Client: Here is the target, VIN3-like protein 2 from Arabidopsis thaliana: GGTESGLEHCVKIIRQLECSGHIDKNFAQDFLTWYSLRATSQEIRVVKDFIDTFIDDPMALAEQLIDTFDDRVSIKR

And here is the starting antibody Fv: VH: EVQLQESGAELVRPGTSVKMSCKAAGYTFTDYYMGWVKQRPGHGLEWIGDIHPEFDHVNYNEKFKGKATLTADTSSSTAYMQLSSLTSEDSALYYCARETKITLGKLDYWGQGTLVTVSA VL: DIVMTQSPASLSASVGETVTITCRASENVSIYLTWYQQKQGKSPQLLVYNADNLAEGVPSRFSGSGSGTQFSLKINSLQPEDFGSYYCQHNYGDPSTFGTGTKLEIK

Folding the sequences together gives this model.
Amino acid sequence: GGTESGLEHCVKIIRQLECSGHIDKNFAQDFLTWYSLRATSQEIRVVKDFIDTFIDDPMALAEQLIDTFDDRVSIKR
Amino acid sequence: EVQLQESGAELVRPGTSVKMSCKAAGYTFTDYYMGWVKQRPGHGLEWIGDIHPEFDHVNYNEKFKGKATLTADTSSSTAYMQLSSLTSEDSALYYCARETKITLGKLDYWGQGTLVTVSA
Amino acid sequence: DIVMTQSPASLSASVGETVTITCRASENVSIYLTWYQQKQGKSPQLLVYNADNLAEGVPSRFSGSGSGTQFSLKINSLQPEDFGSYYCQHNYGDPSTFGTGTKLEIK
């Protein structure tokens, strides 16, 4: 799993995307819940790679996170 | 150790405004939303809104838009709430409470509350 | 707004009893349901989050359950320190809202 510093960085990026309107609040909530509790080490690596690759393009980052992880982050109860 | 210290009780007149403070200590103030909650005897708890100090992003319960204004001062690690156009319905205990990083609205540390009494 | 309805509004019980408090949401809130405990004269304290996870330091006699629109808080073998008020809160969408509360009194 990810480190505490890695989780903190991801949380800041996701909040920035939410606060700027690129992802909605519910996706942000589901994503961070998934990332902290269920994501595998390989999935965390992919998220970090997306963040690094799209650091200067928040719309592209949001699209990649949604396209890649929407099915994984959904919580249907 | 996380501590939230709220400002003292306020006795104010209808039609005026009041501004209360919430000084944070023991954690990185800019990393967390700060929420505000109203409690009246017999009426339970009402979420007013929250503010992210780093992004200066504010979410309001629609019921409190125009009534409450949330601000934050990162240099002093202090969140503020101003209530305007006070009426007797605004007499309540007001808490600041820190939201967790992962779940917005989940309040893990609470201040002691600021009692506001609106009296003619 | 999502309305959170708690039941019962008040409850009397003896030390050692098991009680269950319920919370119903008017709309699906997924797992994002939080329980708080408020003792007389004190600020609320986080008790359960994400429906069934105990906050740090909360005794295992507390348990939460549910998802979607129906949630429960169960307290096994009540202790003297468990008496007070309990509030549910949803954390899914805006605005976050609280239930009306359940006052748990000693019989």
């Amino acid at each position: 799993g990810g480190t505490e510093s890695g989780l903190e960085h991801c949380v800041k990026i996701i909040r920035q995307l939410e606060c700027s309107g690129h992802i909605d609040k519910n996706f942000a909530q589901d994503f961070l819940t998934w990332y902290s509790l269920r994501a595998t080490s390989q999935e965390i690596r992919v998220v970090k790679d997306f963040i690094d690759t799209f650091i200067d393009d928040p719309m592209a980052l949001a699209e990649q996170l949604i396209d890649t992880f929407d099915d994984r982050v959904s919580i249907k109860r | 150790e996380v501590q939230l210290q709220e400002s003292g009780a306020e006795l104010v007149r209808p039609g005026t405004s009041v501004k209360m403070s919430c000084k944070a200590a023991g954690y990185t103030f800019t990393d967390y939303y700060m929420g505000w909650v109203k409690q009246r005897p017999g009426h339970g708890l009402e979420w007013i809104g929250d503010i992210h100090p780093e992004f200066d992003h504010v979410n309001y319960n629609e019921k409190f838009k125009g009534k409450a204004t949330l601000t934050a001062d990162t240099s002093s690690s202090t969140a503020y709430m101003q209530l305007s156009s006070l009426t007797s319905e605004d007499s309540a205990l007001y808490y600041c409470a820190r939201e967790t990083k992962i779940t917005l609205g989940k309040l893990d540390y609470w201040g002691q509350g600021t009692l506001v009494t609106v009296s003619a | 707004d999502i309305v959170m309805t708690q039941s019962p509004a008040s409850l009397s019980a003896s030390v050692g009893e098991t009680v269950t408090i319920t919370c119903r949401a008017s709309e699906n809130v997924s797992i994002y349901l939080t329980w708080y405990q408020q003792k007389q004269g004190k600020s609320p304290q986080l008790l359960v989050y994400n429906a069934d996870n105990l906050a740090e330091g909360v005794p295992s006699r507390f348990s939460g359950s549910g998802s979607g629109t129906q949630f429960s808080l169960k307290i096994n073998s009540l202790q003297p320190e468990d008496f007070g008020s309990y509030y549910c809160q949803h954390n899914y969408g805006d605005p976050s809202t609280f239930g009306t509360g359940t006052k748990l009194e000693i019989k």

Where do they meet?

Consultant: On a mostly helical surface spanning roughly V11 to T33 of the target, with some contact near its C-terminus. Antibody residues take H: for the heavy chain or L: for the light, numbered sequentially along each chain; target residues have no prefix. All structures and binding effects here are computed estimates, untested by experiment.

Client: What does H:I102L, in CDR-H3, do?

Consultant: The modelled interface stays about level, so the starting sequence remains the working design. Isoleucine packs against L32 and makes a backbone hydrogen bond to R15. Leucine gives those up for a backbone hydrogen bond to Q29, apparently an even trade.

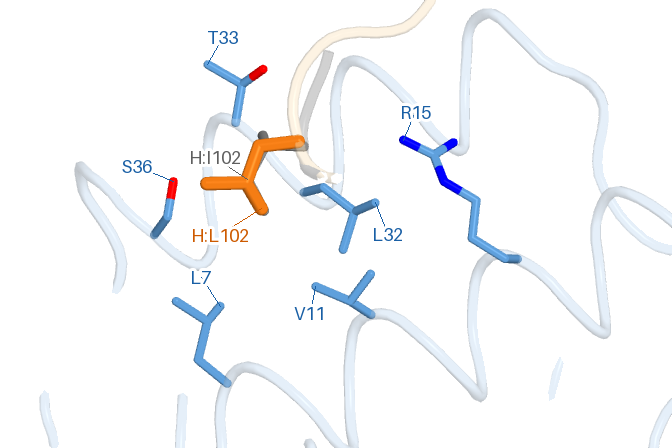
H:I102L near target L7, V11, R15 and L32, with the old side chain gray, the new one orange and target residues blue. Only one of the repeated predictions is pictured each time, with dashes for its possible hydrogen bonds; the description keeps to bonds found in a majority of the models.

Client: And L:D94W, in CDR-L3?

Consultant: This candidate is predicted to destabilize the complex and is dropped. Aspartate forms a salt bridge with K25, while the tryptophan version has no reliable pose. A bulky, neutral ring probably offers little in exchange for that charge pair.

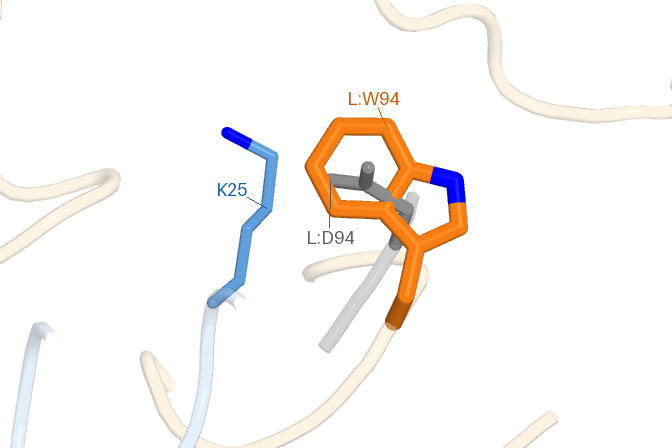
L:D94W beside target K25.

Client: What about H:Y33I, in CDR-H1?

Consultant: The modelled interface deteriorates, so tyrosine stays. It only grazes R15, E18 and C19, yet with isoleucine the antibody cannot be placed with confidence. Such light contacts hardly explain the result, though the ring's reach or hydroxyl may matter.

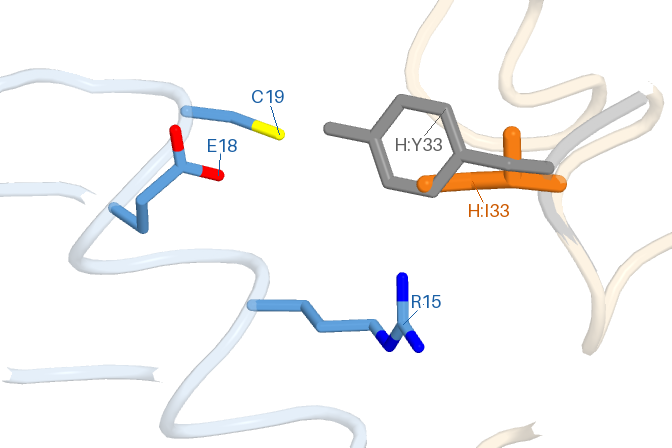
H:Y33I near target R15, E18 and C19.

Client: How does L:Y32V, in CDR-L1, fare?

Consultant: It is predicted to destabilize the complex, and we set it aside. This tyrosine lies against Q29 and D30 and hydrogen bonds to D30 and T33. Valine yields no dependable pose, plausibly because it has neither a broad ring nor a hydroxyl for this polar patch.

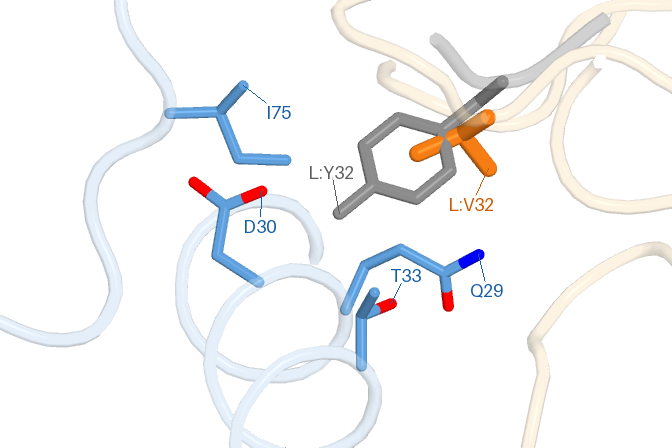
L:Y32V with target Q29, D30, T33 and I75.

Client: What happens with H:L104V, in CDR-H3?

Consultant: The modelled interface improves, and this becomes the working design. Leucine rests against R15 and K25. Valine keeps only K25, but H:H52 now packs against C19. The shorter side chain may let the neighboring loops settle closer to the target.

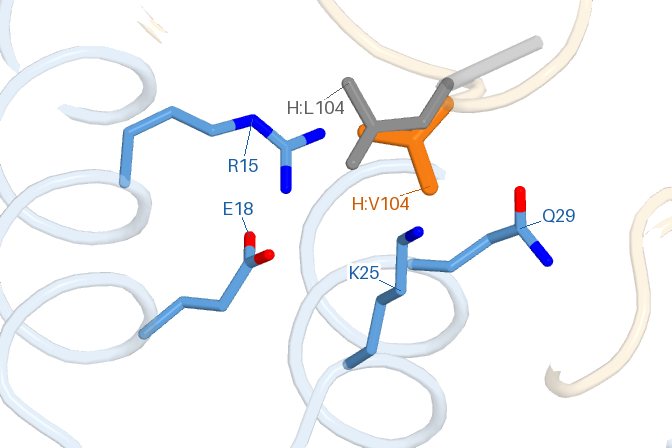
H:L104V among target R15, E18, K25 and Q29.

Client: Suppose we combine H:Y33N, H:I102F, L:S30L and L:D94E?

Consultant: Together they are predicted to destabilize the complex greatly, and none is kept. In the working design, H:Y33 packs against and hydrogen bonds to E18, H:I102 engages R15 and L32, L:D94 pairs with K25, and L:S30 brushes I75 and K76. The candidate has no trustworthy pose, and the blame cannot be divided among its changes.

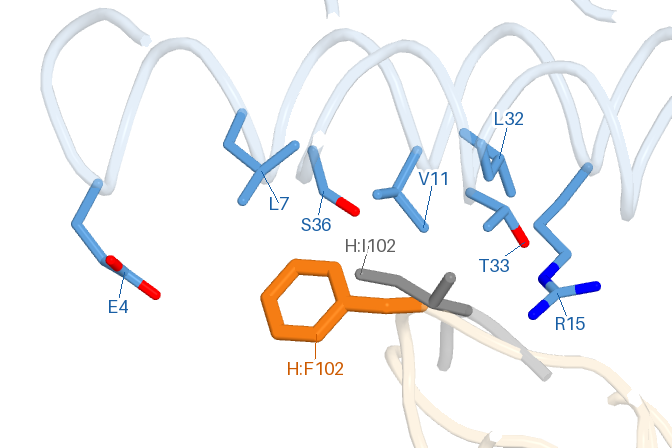
H:I102F with target residues including V11, R15, L32 and T33.

Client: What does L:G93T do in CDR-L3?

Consultant: The modelled interface deteriorates, so glycine remains. Its backbone hydrogen bonds to N26, whereas threonine scarcely reaches that residue, and neighboring L:Y92 loses its N26 packing too. A branched side chain may disturb a loop shape that glycine adopts easily.

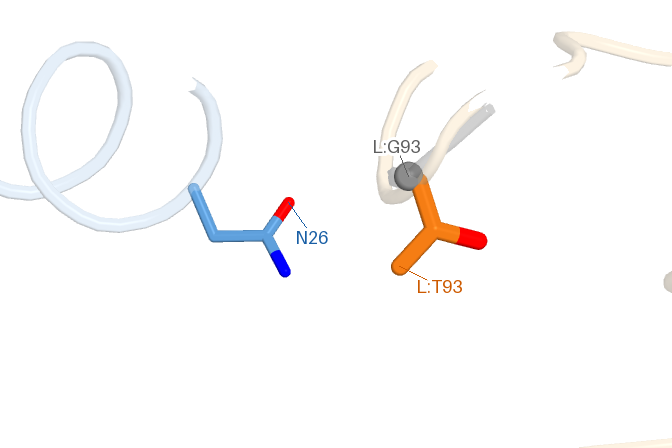
L:G93T beside target N26.

Client: And H:D31Y, H:E54S, H:I102V and L:N91S together?

Consultant: A large deterioration of the modelled interface follows, and the set is discarded. Beforehand, H:D31 only skims K12 and H:E54 has no consistent partner, while H:I102 contacts R15 and L32 and L:N91 makes a backbone hydrogen bond to Q29. No clear pose emerges afterward. The last two positions look more involved, but neither change is isolated.

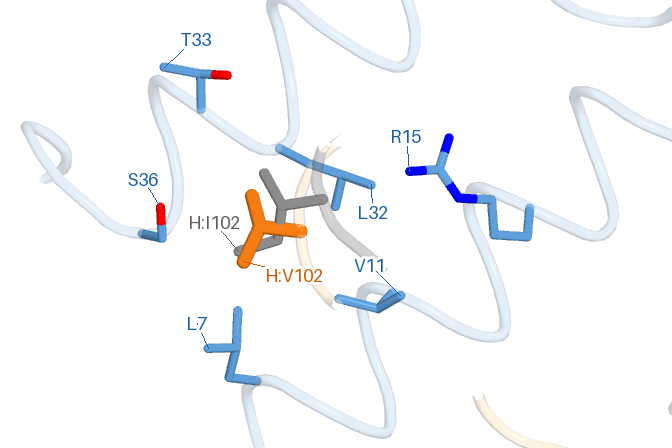
H:I102V near target V11, R15, L32 and T33.

Client: How about H:F55K, in CDR-H2?

Consultant: It is predicted to destabilize the complex severely, so we keep phenylalanine. The ring covers R15, Q16 and C19, and with lysine the pose becomes uncertain. Replacing a flat, nonpolar face with a positive charge near K12 and R15 probably costs packing and adds repulsion.

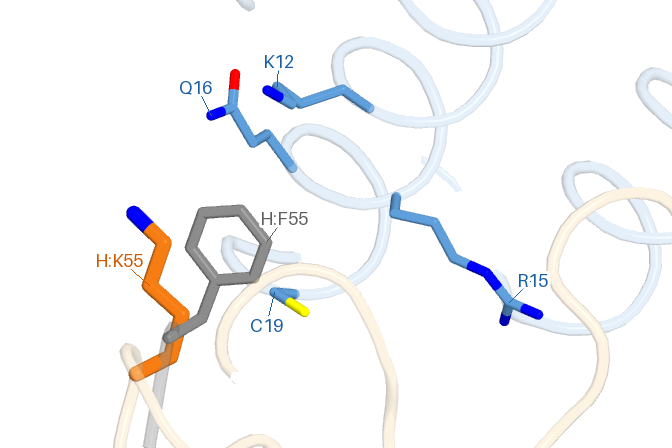
H:F55K with target K12, R15, Q16 and C19.

Client: What comes of H:T100D, in CDR-H3?

Consultant: This change is predicted to stabilize the complex and joins H:L104V in the working design. Neither threonine nor aspartate touches the target consistently, so direct contacts do not explain the gain. An effect on loop shape or overall charge is possible.

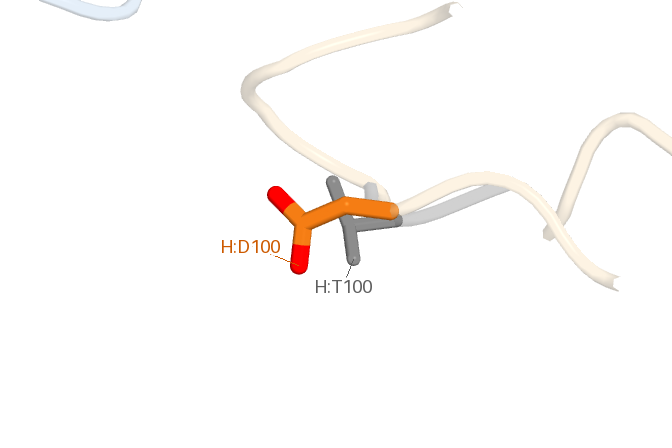
H:T100D, with no target residue close enough to be drawn.

Client: And L:Y92I, in CDR-L3?

Consultant: The modelled interface is about as good as before, and the working design stands. Tyrosine packs against N26 and hydrogen bonds to D30; isoleucine instead meets I75 and makes a backbone hydrogen bond to R77. L:G93 loses its bond to N26, while H:Y33, H:K101 and H:I102 gain packing against K25, V11 and L7, respectively. The gains and losses seem to cancel.

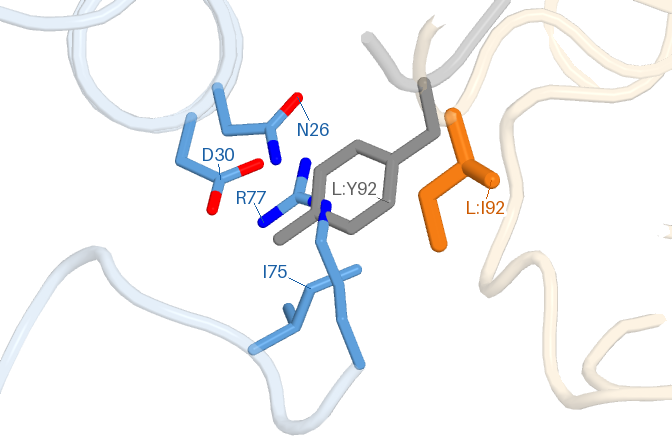
L:Y92I with target N26, D30, I75 and R77.

Client: What of H:F55Y, H:V104D, L:N28S and L:Y32E as a group?

Consultant: The modelled interface deteriorates sharply, and we carry none forward. The existing residues all touch the target: H:F55 at R15, Q16 and C19, H:V104 at K25 and Q29, L:N28 at R77, and L:Y32 at Q29, D30 and T33. The candidate lacks a credible pose. Glutamate beside D30 could cause repulsion, though any of the changes may contribute.

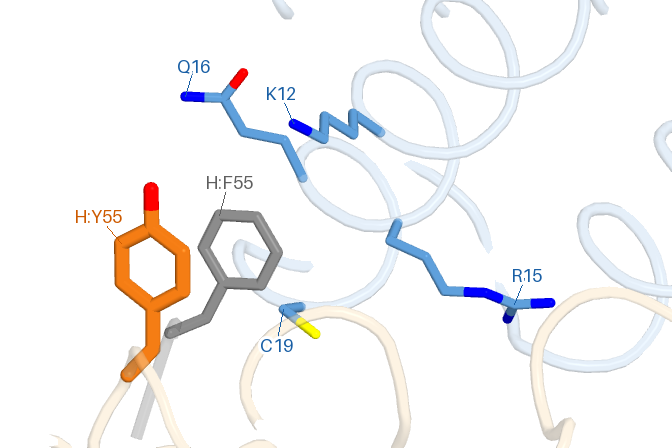
H:F55Y laid onto the earlier design's pose, near target K12, R15, Q16 and C19.

Client: What does L:G93T do now that the working design has H:T100D?

Consultant: Here it is predicted to destabilize the complex markedly, and glycine stays again. The backbone hydrogen bond to N26 gives way to a glancing contact. L:Y92 also loses its N26 packing and D30 hydrogen bond, and L:Y32 its bond to T33. The disturbance seems to spread across both light-chain loops.

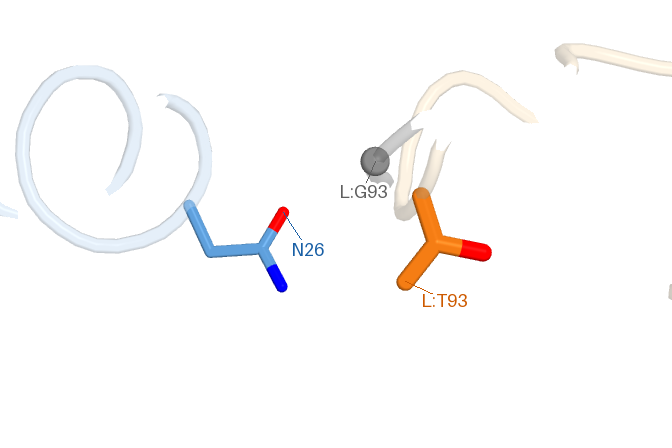
L:G93T next to target N26.

Client: Take H:T103I, H:V104A, L:D94R and L:P95T together. What is the outcome?

Consultant: The combination is predicted to stabilize the complex and becomes the working design. H:I103 packs against Q29, which threonine only grazed. H:A104 retains valine's K25 packing and backbone hydrogen bond to Q29. L:R94 trades aspartate's salt bridge to K25 for one to E18, and hydrogen bonds to the backbones of E18 and I23. Position L:95 has no steady contact either way.

Elsewhere, H:Y33 gains packing against R15, E18 and K25, while H:I102 loses its bond to R15, L:Y32 its bond to T33, and L:Y92 its N26 packing. Arginine's long reach and several hydrogen-bond donors plausibly suit this spot, but the credit belongs to the whole set.

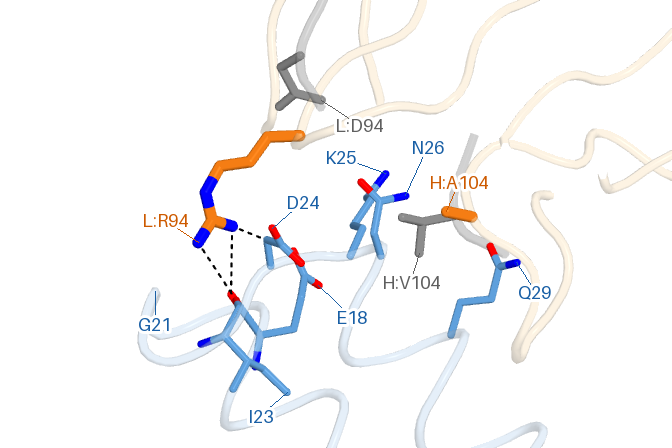
L:D94R and H:V104A, with the old binder laid onto the new pose, near target E18, I23, K25 and Q29.

Client: How do H:Y33S, H:D50Y, H:E54S and H:F55Y fare in combination?

Consultant: The modelled interface deteriorates greatly, so they are left out. They alter H:Y33's contacts with R15, E18 and K25, H:D50's salt bridge to K25, H:F55's cover over R15, Q16 and C19, and H:E54's faint touch on K12. No convincing pose remains. Losing both a ring and a charge beside K25 may matter, although no single cause is established.

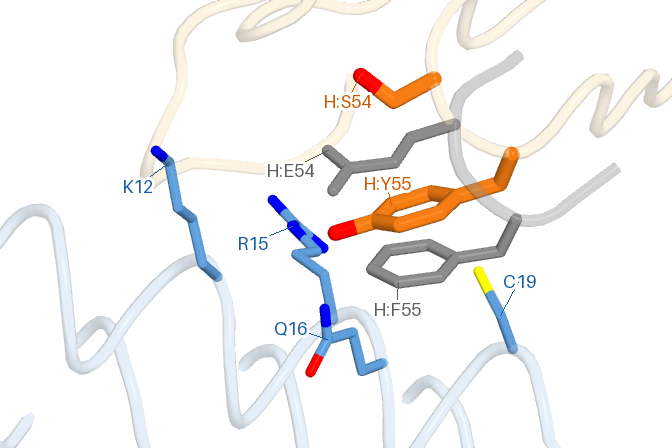
H:F55Y and H:E54S near target K12, R15, Q16 and C19.

Client: What about H:I102Q?

Consultant: A strong destabilization of the complex is predicted, and isoleucine is retained. It packs against Q29 and L32, whereas glutamine keeps only L32. Since leucine is tolerated in the starting design, the likely problem is a polar amide in a nonpolar setting.

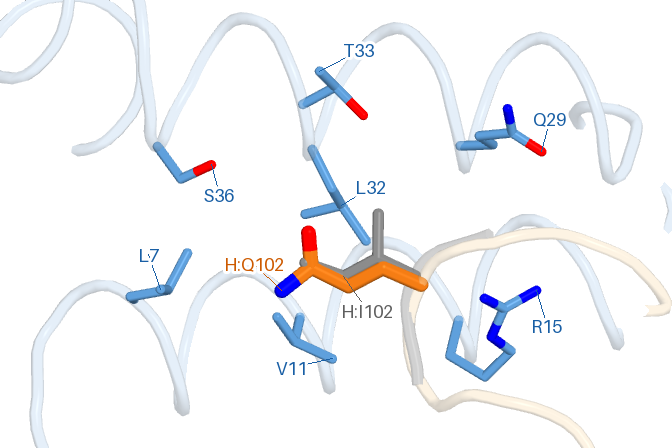
H:I102Q with target residues including V11, R15, Q29 and L32.

Client: And H:I103T, H:A104P, L:S30Y and L:R94Y together?

Consultant: The modelled interface deteriorates substantially, leaving the working design as it is. H:T103 loses isoleucine's Q29 packing. H:P104 touches Q29 but gives up K25 and the backbone hydrogen bond, which proline cannot donate. L:Y94 packs against D24 and K25 and bonds to the K25 backbone, replacing arginine's links to E18 and I23. L:Y30 reaches R77, where serine had no steady partner, while H:Y33 and H:H52 lose their R15 packing. The new contacts apparently fail to repay these combined losses.

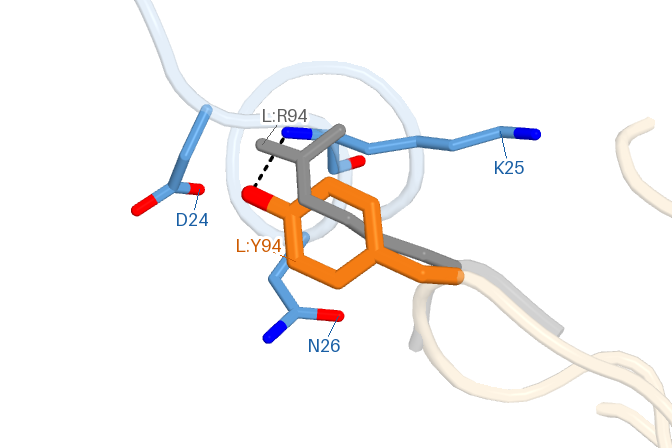
L:R94Y, with the old binder laid onto the new pose, near target D24, K25 and N26.

Client: Which design comes out best overall?

Consultant: The one carrying H:T100D, H:T103I, H:L104A, L:D94R and L:P95T relative to the start. Its modelled interface is greatly improved and confidently predicted. Its sequence is: VH: EVQLQESGAELVRPGTSVKMSCKAAGYTFTDYYMGWVKQRPGHGLEWIGDIHPEFDHVNYNEKFKGKATLTADTSSSTAYMQLSSLTSEDSALYYCAREDKIIAGKLDYWGQGTLVTVSA VL: DIVMTQSPASLSASVGETVTITCRASENVSIYLTWYQQKQGKSPQLLVYNADNLAEGVPSRFSGSGSGTQFSLKINSLQPEDFGSYYCQHNYGRTSTFGTGTKLEIK

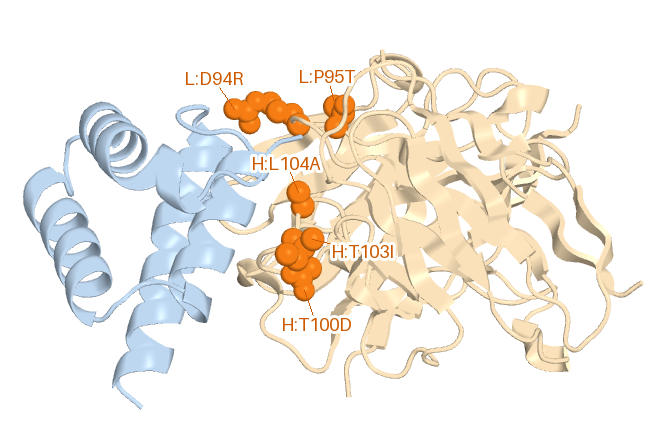
The whole final complex, with the target pale blue, the binder pale orange and side chains that differ from the start as orange spheres.

Client: So what does this target want from a binder?

Consultant: The predictions favor aromatic side chains at three places: H:F55 over R15, Q16 and C19; H:Y33 against R15, E18 and K25; and L:Y32 against N26, Q29 and D30. Both tyrosines also hydrogen bond to acidic residues. In CDR-H3, they favor a nonpolar H:102 against L32 and a compact H:104 beside K25 with its backbone free to bond to Q29. Aspartate at H:100 helps for unclear reasons, and glycine at L:93 preserves the backbone bond to N26.

In the final model, acidic H:D50 and H:E99 pair with K25, L:R94 pairs with E18, and H:I103 packs against Q29, although none of these is tested alone.

The predictions argue against lysine at H:55, glutamine at H:102, threonine at L:93, tryptophan at L:94, and short aliphatic replacements for H:Y33 or L:Y32.